# Designing a minibinder for a Patescibacteria SEA domain-containing protein

The starting design is a helical minibinder of 74 residues, modelled against a SEA domain-containing protein from the Patescibacteria group, possibly just one domain of it. All structures and binding effects described here are computed predictions, not measurements.

Target sequence: MNMTKLLKQGDFFKSSDLSLAVTISLWFPLDLIDKTNPKRAEFIFKREQGLDELVESYWSGKLRIEPKQFTSQMRIIKSRLYEN

Starting binder sequence: EEEEDDDMTQNEIWEKFFKLFDKVMDAYFSGDKKKAKAVIDEAMKELEKLAEKAPDGFAEFFFQLLLQMKAEVS

Folding the sequences together gives this model.
């Protein structure tokens, strides 16, 4: 279901999954955090070559991330999430 | 309040999550391996509770990360 909607040939990939968003942002810049719904922020990335494959690797459990990189990036995303 | 309550926002879940990881990060980078192990063990228990209330999938990578960090301080 979500896989098909994620492939809706738009220019953007969107997800409200925090760990996925931090993961993607290690390789692709986070374009925008959509806070229109305060109960469910969405992380928005421009679709670029390799993004869909990264997301697939994340969901299949095959993706390895260096812990220091992940935690550092998480602090950056947290800062973006609460910026005014 | 209750986990079925619509007032539990994504921001509230994430805030608890960020506090959890800030605590772990402080302990992990402190250089005190015994403290880091204890904080990470406590954090894994708290993460299980948060994972029950959170959107699907977000906690699983955090579990793997905590396990890796615990192994490094062991």
């Amino acid at each position: 279901m979500n896989m098909t909607k994620l492939l809706k040939q738009g220019d953007f990939f969107k997800s409200s999954d925090l760990s996925l968003a931090v993961t993607i942002s290690l390789w692709f810049p986070l374009d925008l955090i959509d806070k229109t719904n305060p109960k469910r922020a969405e992380f928005i990335f421009k679709r670029e070559q390799g993004l869909d494959e990264l997301v697939e690797s994340y969901w299949s459990g095959k993706l390895r991330i260096e812990p220091k990189q992940f935690t550092s990036q998480m602090r950056i995303i947290k800062s973006r999430l609460y910026e005014n | 309040e209750e986990e079925e309550d619509d007032d539990m926002t994504q921001n509230e879940i994430w805030e608890k999550f960020f506090k959890l990881f800030d605590k772990v990060m402080d302990a992990y980078f402190s250089g005190d391996k015994k403290k880091a192990k204890a904080v990470i063990d406590e954090a894994m228990k708290e993460l299980e509770k948060l994972a029950e209330k959170a959107p699907d999938g977000f906690a699983e990578f955090f579990f793997q990360l905590l396990l890796q960090m615990k192994a490094e301080v062991s």

The binder docks through its second and fourth helices. On the second, Gln10 and Asn11 hydrogen-bond to target loop backbone, Trp14 and Phe18 cover hydrophobic side chains around target Leu18 and Leu81, and Asp22 forms salt bridges with target Arg75 and Lys78. On the fourth, Phe61 touches target Tyr58 and Ile65, while Leu65 meets target Pro67 and Phe70. Each mutant is compared with the parent sequence, the best design up to that point.

## The aromatic face of the two helices

The first mutant changes glutamate 15 to valine, phenylalanine 18 to glutamine, aspartate 56 to lysine and phenylalanine 61 to isoleucine. It is predicted to bind worse, and no reliable binding mode emerges. Binder Glu15 loses the group that hydrogen-bonds to target Tyr82, and a polar amide replaces the ring lying against target Leu18, Met74 and Leu81. Either could be costly, but the four replacements cannot be separated.

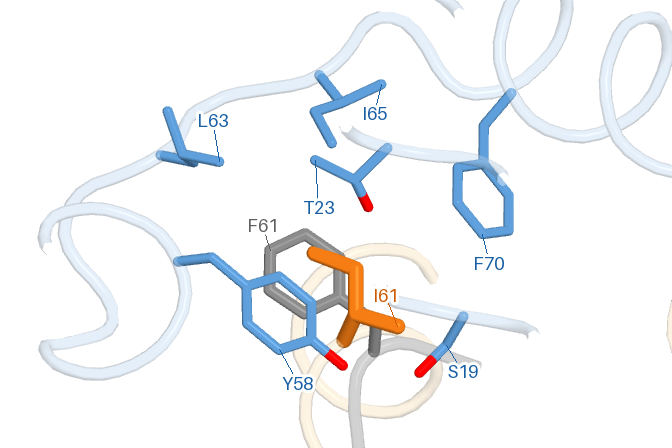
Phenylalanine 61 to isoleucine near target Tyr58 and Ile65, with the old side chain gray, the new one orange and target residues blue. These views use one predicted model apiece and draw its polar contacts as dashes; only those that persist from model to model count as bonds in the text.

Combining phenylalanine 18 to methionine, phenylalanine 21 to tryptophan, phenylalanine 58 to isoleucine and leucine 65 to lysine is predicted to destabilize the complex. The docking becomes uncertain. Binder Lys65 would bring a charge to nonpolar target Pro67 and Phe70, and Trp21 would add bulk beside target Met74, so several causes are plausible.

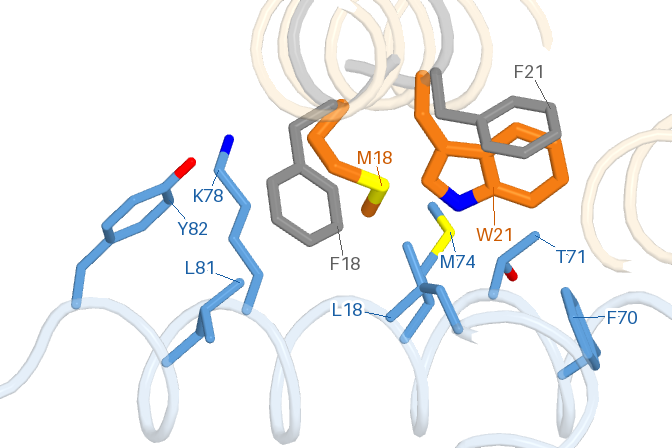
Phenylalanine 18 to methionine and phenylalanine 21 to tryptophan, overlaid on the parent pose near target Leu18, Met74 and Leu81.

The next mutant carries glutamate 15 to aspartate, phenylalanine 18 to tyrosine, phenylalanine 21 to alanine and phenylalanine 62 to isoleucine. Predicted binding diminishes, with no dependable pose. Binder Ala21 may be too short to cover target Met74 as the ring does, and the shorter Asp15 may not reach target Tyr82. Binder Phe62 has no consistent target contact in this parent.

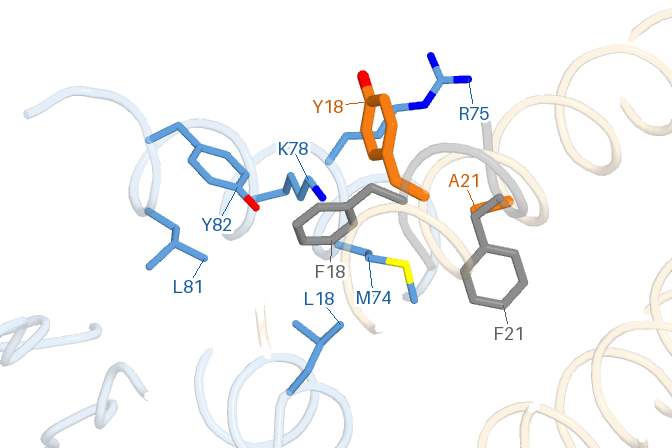
Phenylalanine 18 to tyrosine and phenylalanine 21 to alanine, with target Leu18, Met74, Lys78 and Tyr82.

On its own, phenylalanine 61 to proline is predicted to stabilize the complex greatly. The old ring touches target Tyr58 and Ile65, whereas the proline rests on target Ser19. Backbone hydrogen bonds from binder Gly57 and Phe58 to target Tyr58 and Ser19 disappear, and binder Gln10 gains packing against target Ala41. Proline is compact and often tolerated near the start of a helix, so it may let the fourth helix seat differently, though the contacts alone do not explain so large a gain. This mutant becomes the parent sequence.

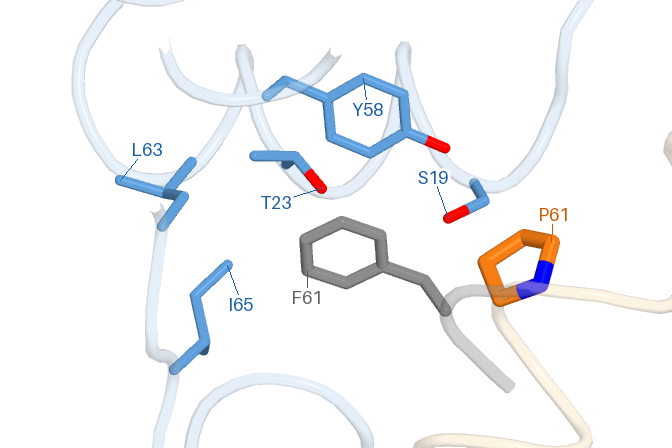
Phenylalanine 61 to proline, with target Ser19, Tyr58 and Ile65.

## Along the target helix from Pro67 to Tyr82

Glutamate 3 to valine, phenylalanine 21 to isoleucine, leucine 65 to alanine and glutamate 72 to serine together are predicted to diminish binding sharply. The mutant has no well-defined placement. Binder Glu3 makes no lasting target contact, but Phe21 covers target Thr71 and Met74, and Leu65 covers target Pro67 and Phe70. Shrinking both probably leaves the hydrophobic interface underfilled.

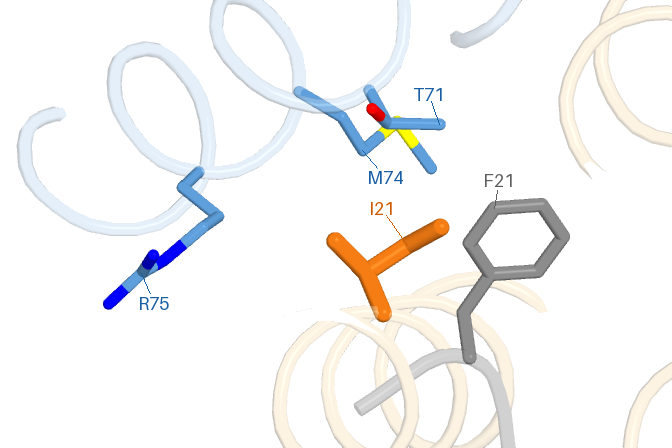
Phenylalanine 21 to isoleucine beside target Thr71, Met74 and Arg75.

With methionine 25 to isoleucine and glutamate 72 to glutamine, the binder is predicted to bind better. Its Ile25 keeps the methionine's contacts with target Thr71 and Arg75, using a less flexible side chain. Binder Glu72 sits close to another negative charge, target Glu66, and neutral Gln72 removes that likely repulsion while touching target Pro67. Binder Asp22 and Asp26 gain salt bridges to target Arg75, although binder Phe18 and Phe21 lose contact with target Met74 and Thr71, respectively. Both replacements are kept, with their shares of the gain unknown.

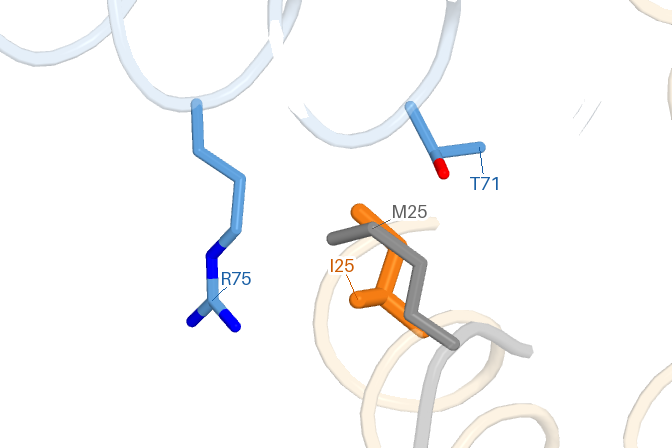
Methionine 25 to isoleucine, with target Thr71 and Arg75.

Phenylalanine 18 to tryptophan, paired with phenylalanine 29 to glutamate, is predicted to boost binding. The larger ring keeps target Leu18, Lys78 and Tyr82, trades Leu81 for Met74, and adds a hydrogen bond to Tyr82. Further along the binder helix, Phe29 lies against target Lys68, whereas Glu29 only grazes target Arg75. An acid may suit these basic surroundings, but either replacement could supply the benefit. Both enter the parent sequence.

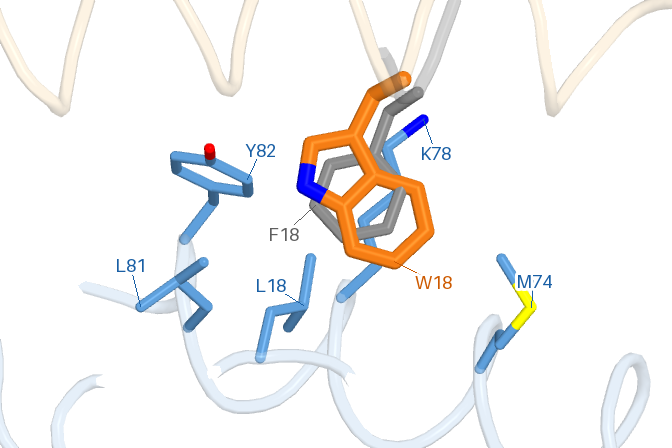
Phenylalanine 18 to tryptophan among target Leu18, Met74, Lys78, Leu81 and Tyr82.

Aspartate 22 to tryptophan with isoleucine 25 to glutamine is predicted to destabilize the complex severely. No trustworthy pose is found. Tryptophan cannot make the salt bridge between binder Asp22 and target Lys78, and glutamine puts a polar group where isoleucine packs against target Thr71 and Arg75. Both losses may contribute.

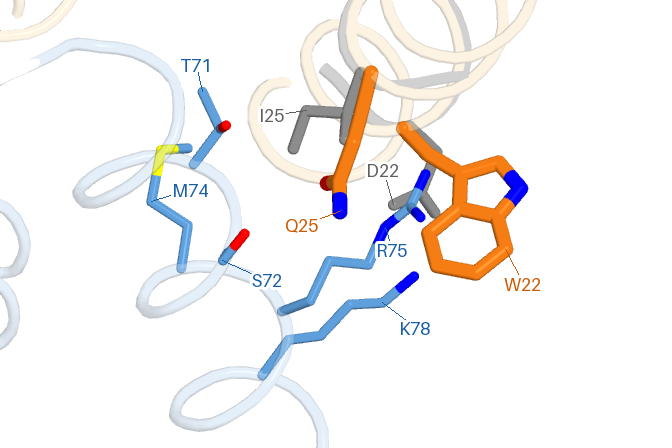
Aspartate 22 to tryptophan and isoleucine 25 to glutamine, overlaid on the parent pose near target Thr71, Arg75 and Lys78.

A mutant with glutamate 1 to asparagine, glutamate 15 to alanine, tryptophan 18 to phenylalanine and phenylalanine 21 to methionine is predicted to bind better. Binder Phe18 regains target Leu81 but gives up Met74 and the hydrogen bond to Tyr82, so that bond appears dispensable. Binder Met21 takes over the ring's contact with target Met74, perhaps fitting more easily because it can flex. Binder position 15 only brushes target Tyr82 before and after, and position 1 has no stable target contact. No single cause stands out, and all four replacements are carried forward.

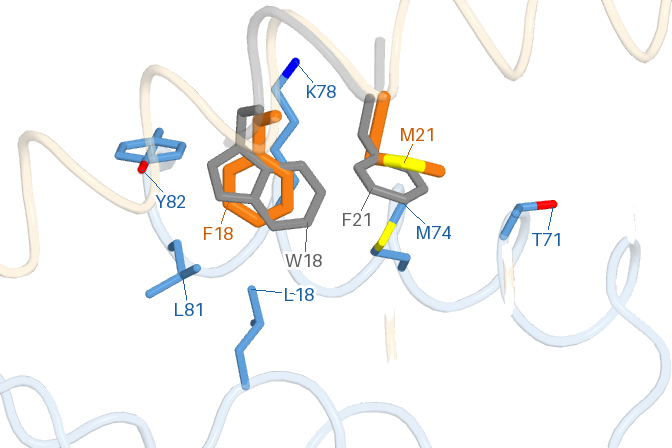
Tryptophan 18 to phenylalanine and phenylalanine 21 to methionine, with target Leu18, Met74, Leu81 and Tyr82.

## The patch at target Thr71 and Arg75

Isoleucine 25 to leucine, alone, is predicted to diminish binding greatly. Leucine touches the same target residues, Thr71 and Arg75, and binder Glu29 even gains a salt bridge to that arginine. The contacts therefore do not explain the loss. The two isomers branch at different carbons, which suggests that exact shape matters here.

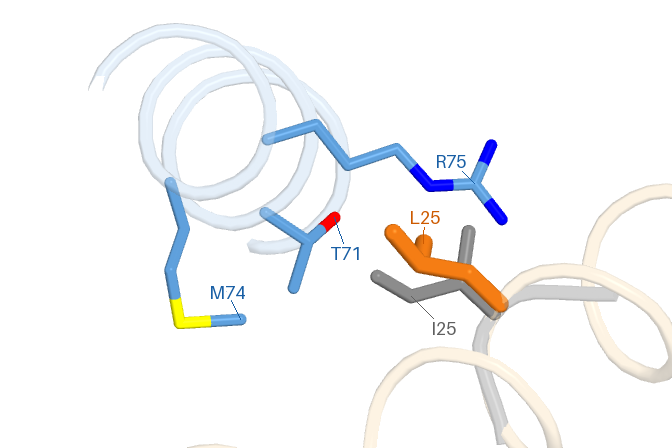
Isoleucine 25 to leucine, with target Thr71, Met74 and Arg75.

When isoleucine 25 to leucine is joined by leucine 65 to isoleucine, the mutant is predicted to bind far worse. Binder Leu25 now also reaches target Ser72, while Ile65 keeps target Pro67 and Phe70 but loses Thr71. Other contacts shift, with target Met74 meeting binder Phe18 in place of Phe17. Since Leu25 alone is already very costly, little can be concluded about Ile65.

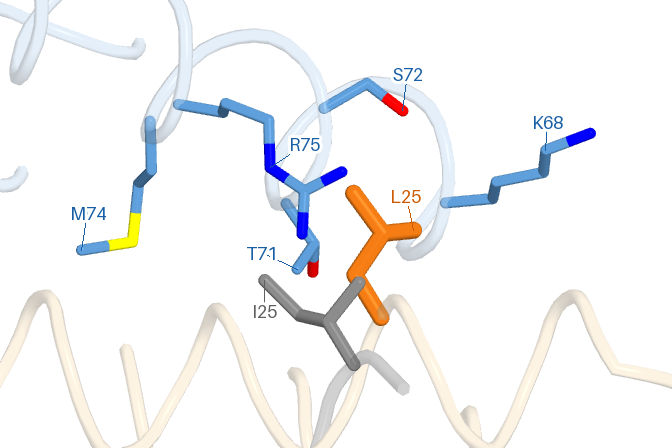
Isoleucine 25 to leucine, with target Thr71, Ser72 and Arg75.

The pairing of isoleucine 25 to tryptophan and tyrosine 28 to phenylalanine is predicted to destabilize the complex. Binder Trp25 adds target Met74 to the old contacts, and Phe28 settles against target Lys68, which the tyrosine only skims. However, binder Asp22 and Asp26 lose their salt bridges to target Arg75, and binder Leu65 loses target Thr71. The bulky indole may disturb the arginine enough to outweigh the added packing.

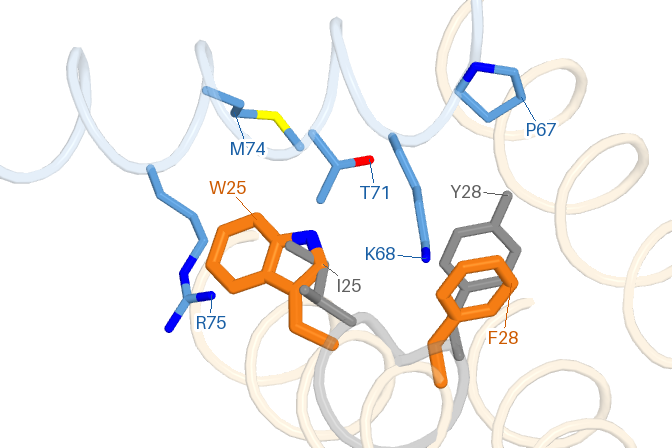
Isoleucine 25 to tryptophan and tyrosine 28 to phenylalanine, with target Lys68, Thr71, Met74 and Arg75.

## The pocket at target Phe43 and the neighboring loop

Tryptophan 14 to tyrosine, methionine 21 to alanine, isoleucine 25 to valine and phenylalanine 62 to asparagine are together predicted to diminish binding drastically. The binder's placement becomes unreliable. In the parent sequence, Trp14 fills a pocket formed by target Leu18, Ala41, Phe43 and Leu81, and Phe62 now lies against target Leu18, Ser19 and Phe70. All four replacements remove nonpolar surface, which probably weakens packing across both helices.

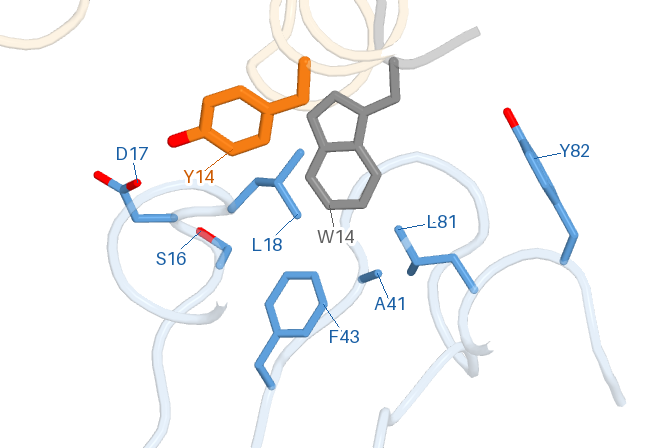
Tryptophan 14 to tyrosine among target Leu18, Ala41, Phe43 and Leu81.

Another mutant combines tryptophan 14 to valine, aspartate 22 to tyrosine, isoleucine 25 to glutamate and tyrosine 28 to isoleucine. It is predicted to bind much worse, without a convincing pose. Binder Val14 would leave much of the pocket empty, Tyr22 cannot form salt bridges with target Arg75 and Lys78, and Glu25 puts a charge at a packing position. Their separate costs are unknown.

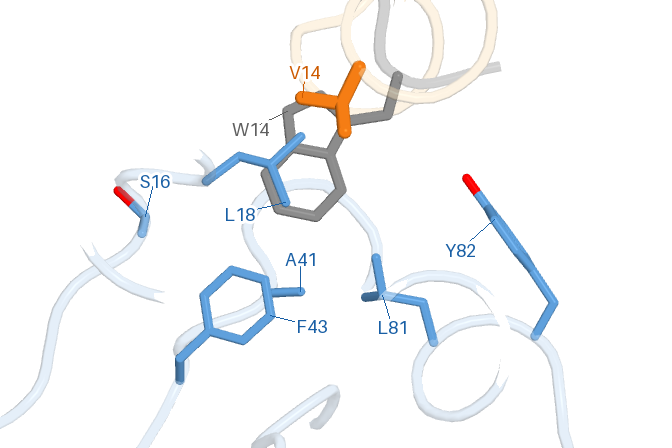
Tryptophan 14 to valine, overlaid on the parent pose with target Leu18, Ala41, Phe43 and Leu81.

Glutamine 10 to tyrosine with aspartate 56 to glutamate is predicted to destabilize the complex. Binder Gln10 packs against target Arg40 and Ala41 and hydrogen-bonds to the Ala41 backbone. Tyrosine keeps Arg40 and reaches target Ser16 but loses both interactions with Ala41, the likely source of the penalty. Neither acid at binder loop position 56 touches the target consistently.

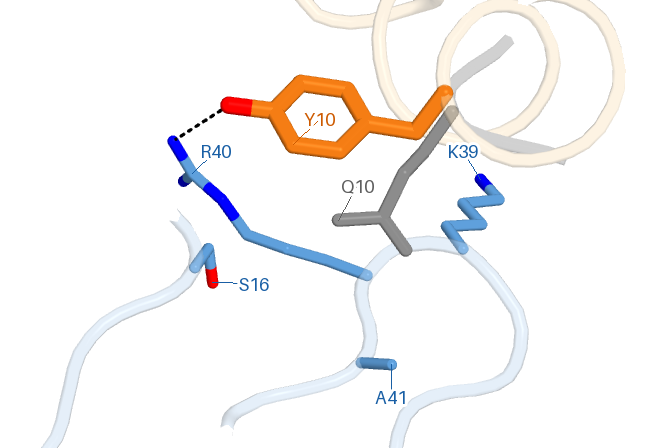
Glutamine 10 to tyrosine, with target Ser16, Arg40 and Ala41.

Changing tryptophan 14 to leucine and phenylalanine 62 to valine is predicted to reduce binding steeply, and the docking is again unresolved. Both new side chains are hydrophobic, but they are smaller than the rings that flank target Leu18. Hydrophobicity without enough volume seems insufficient at one or both positions.

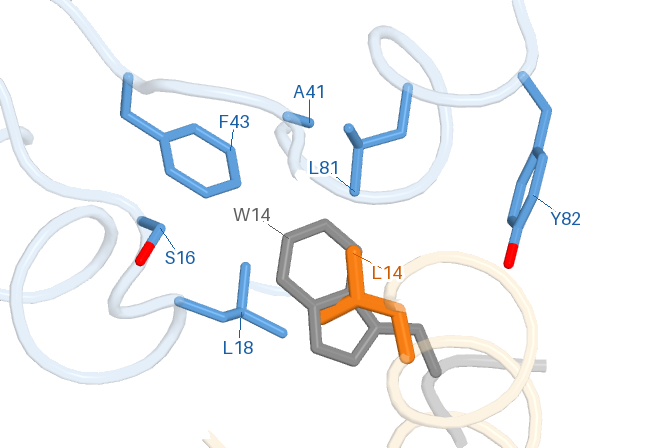
Tryptophan 14 to leucine, with target Leu18, Ala41, Phe43 and Leu81.

Made alone, glutamine 10 to tyrosine is predicted to bind far worse. Binder Tyr10 touches target Ser16 and Arg40 and makes a backbone hydrogen bond with target Lys39, but again loses Ala41. Binder Leu65 and Gln72 also lose target Thr71 and Pro67, respectively. The glutamine's amide probably suits this loop better than a ring does. The contacts leave unclear why the penalty is milder alongside binder Glu56.

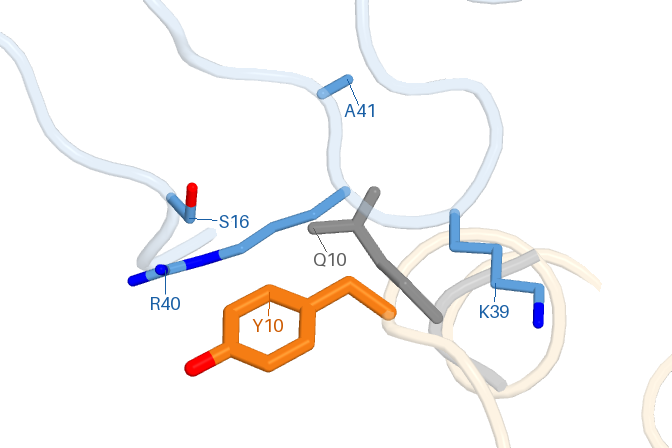
Glutamine 10 to tyrosine, with target Ser16, Lys39, Arg40 and Ala41.

## What the target favors

The best design carries Asn1, Ala15, Met21, Ile25, Glu29, Pro61 and Gln72, with position 18 back to phenylalanine. It is predicted to bind far better than the starting design, through a confidently modelled interface.

Final binder sequence: NEEEDDDMTQNEIWAKFFKLMDKVIDAYESGDKKKAKAVIDEAMKELEKLAEKAPDGFAEPFFQLLLQMKAQVS

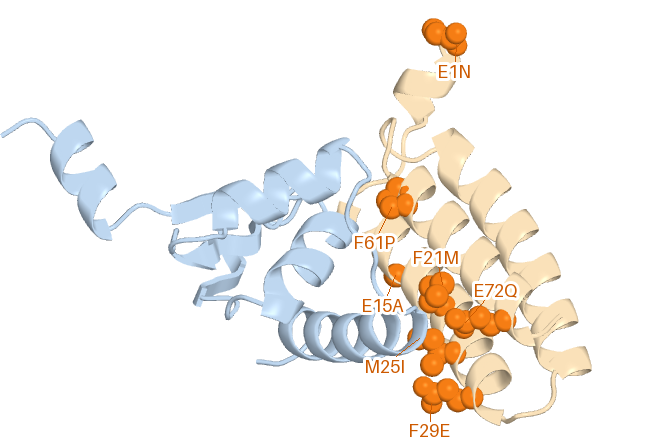
The final complex, with the target pale blue, the binder pale orange and side chains that differ from the start as orange spheres.

The predictions favor a hydrophobic core with binder Trp14 in the pocket at target Phe43, Phe18 or possibly tryptophan beside target Leu18 and Tyr82, and Met21 on target Met74. Binder Phe62 and Leu65 extend it over target Phe70. Most evidence for these comes from combined replacements. Single replacements give firmer support to binder Pro61 against target Ser19, Ile25 against target Thr71 and Arg75, and Gln10 at the backbone of target Ala41.

At the edges, the favored design uses binder Asn11 to hydrogen-bond to the backbone of target Pro38, the acids Asp22 and Asp26 to face target Arg75 and Lys78, and neutral Gln72 to hydrogen-bond to target Glu66. The predictions argue against shrinking several core side chains, placing polar groups in the core, giving up the acid at binder position 22, or using leucine at 25 or tyrosine at 10.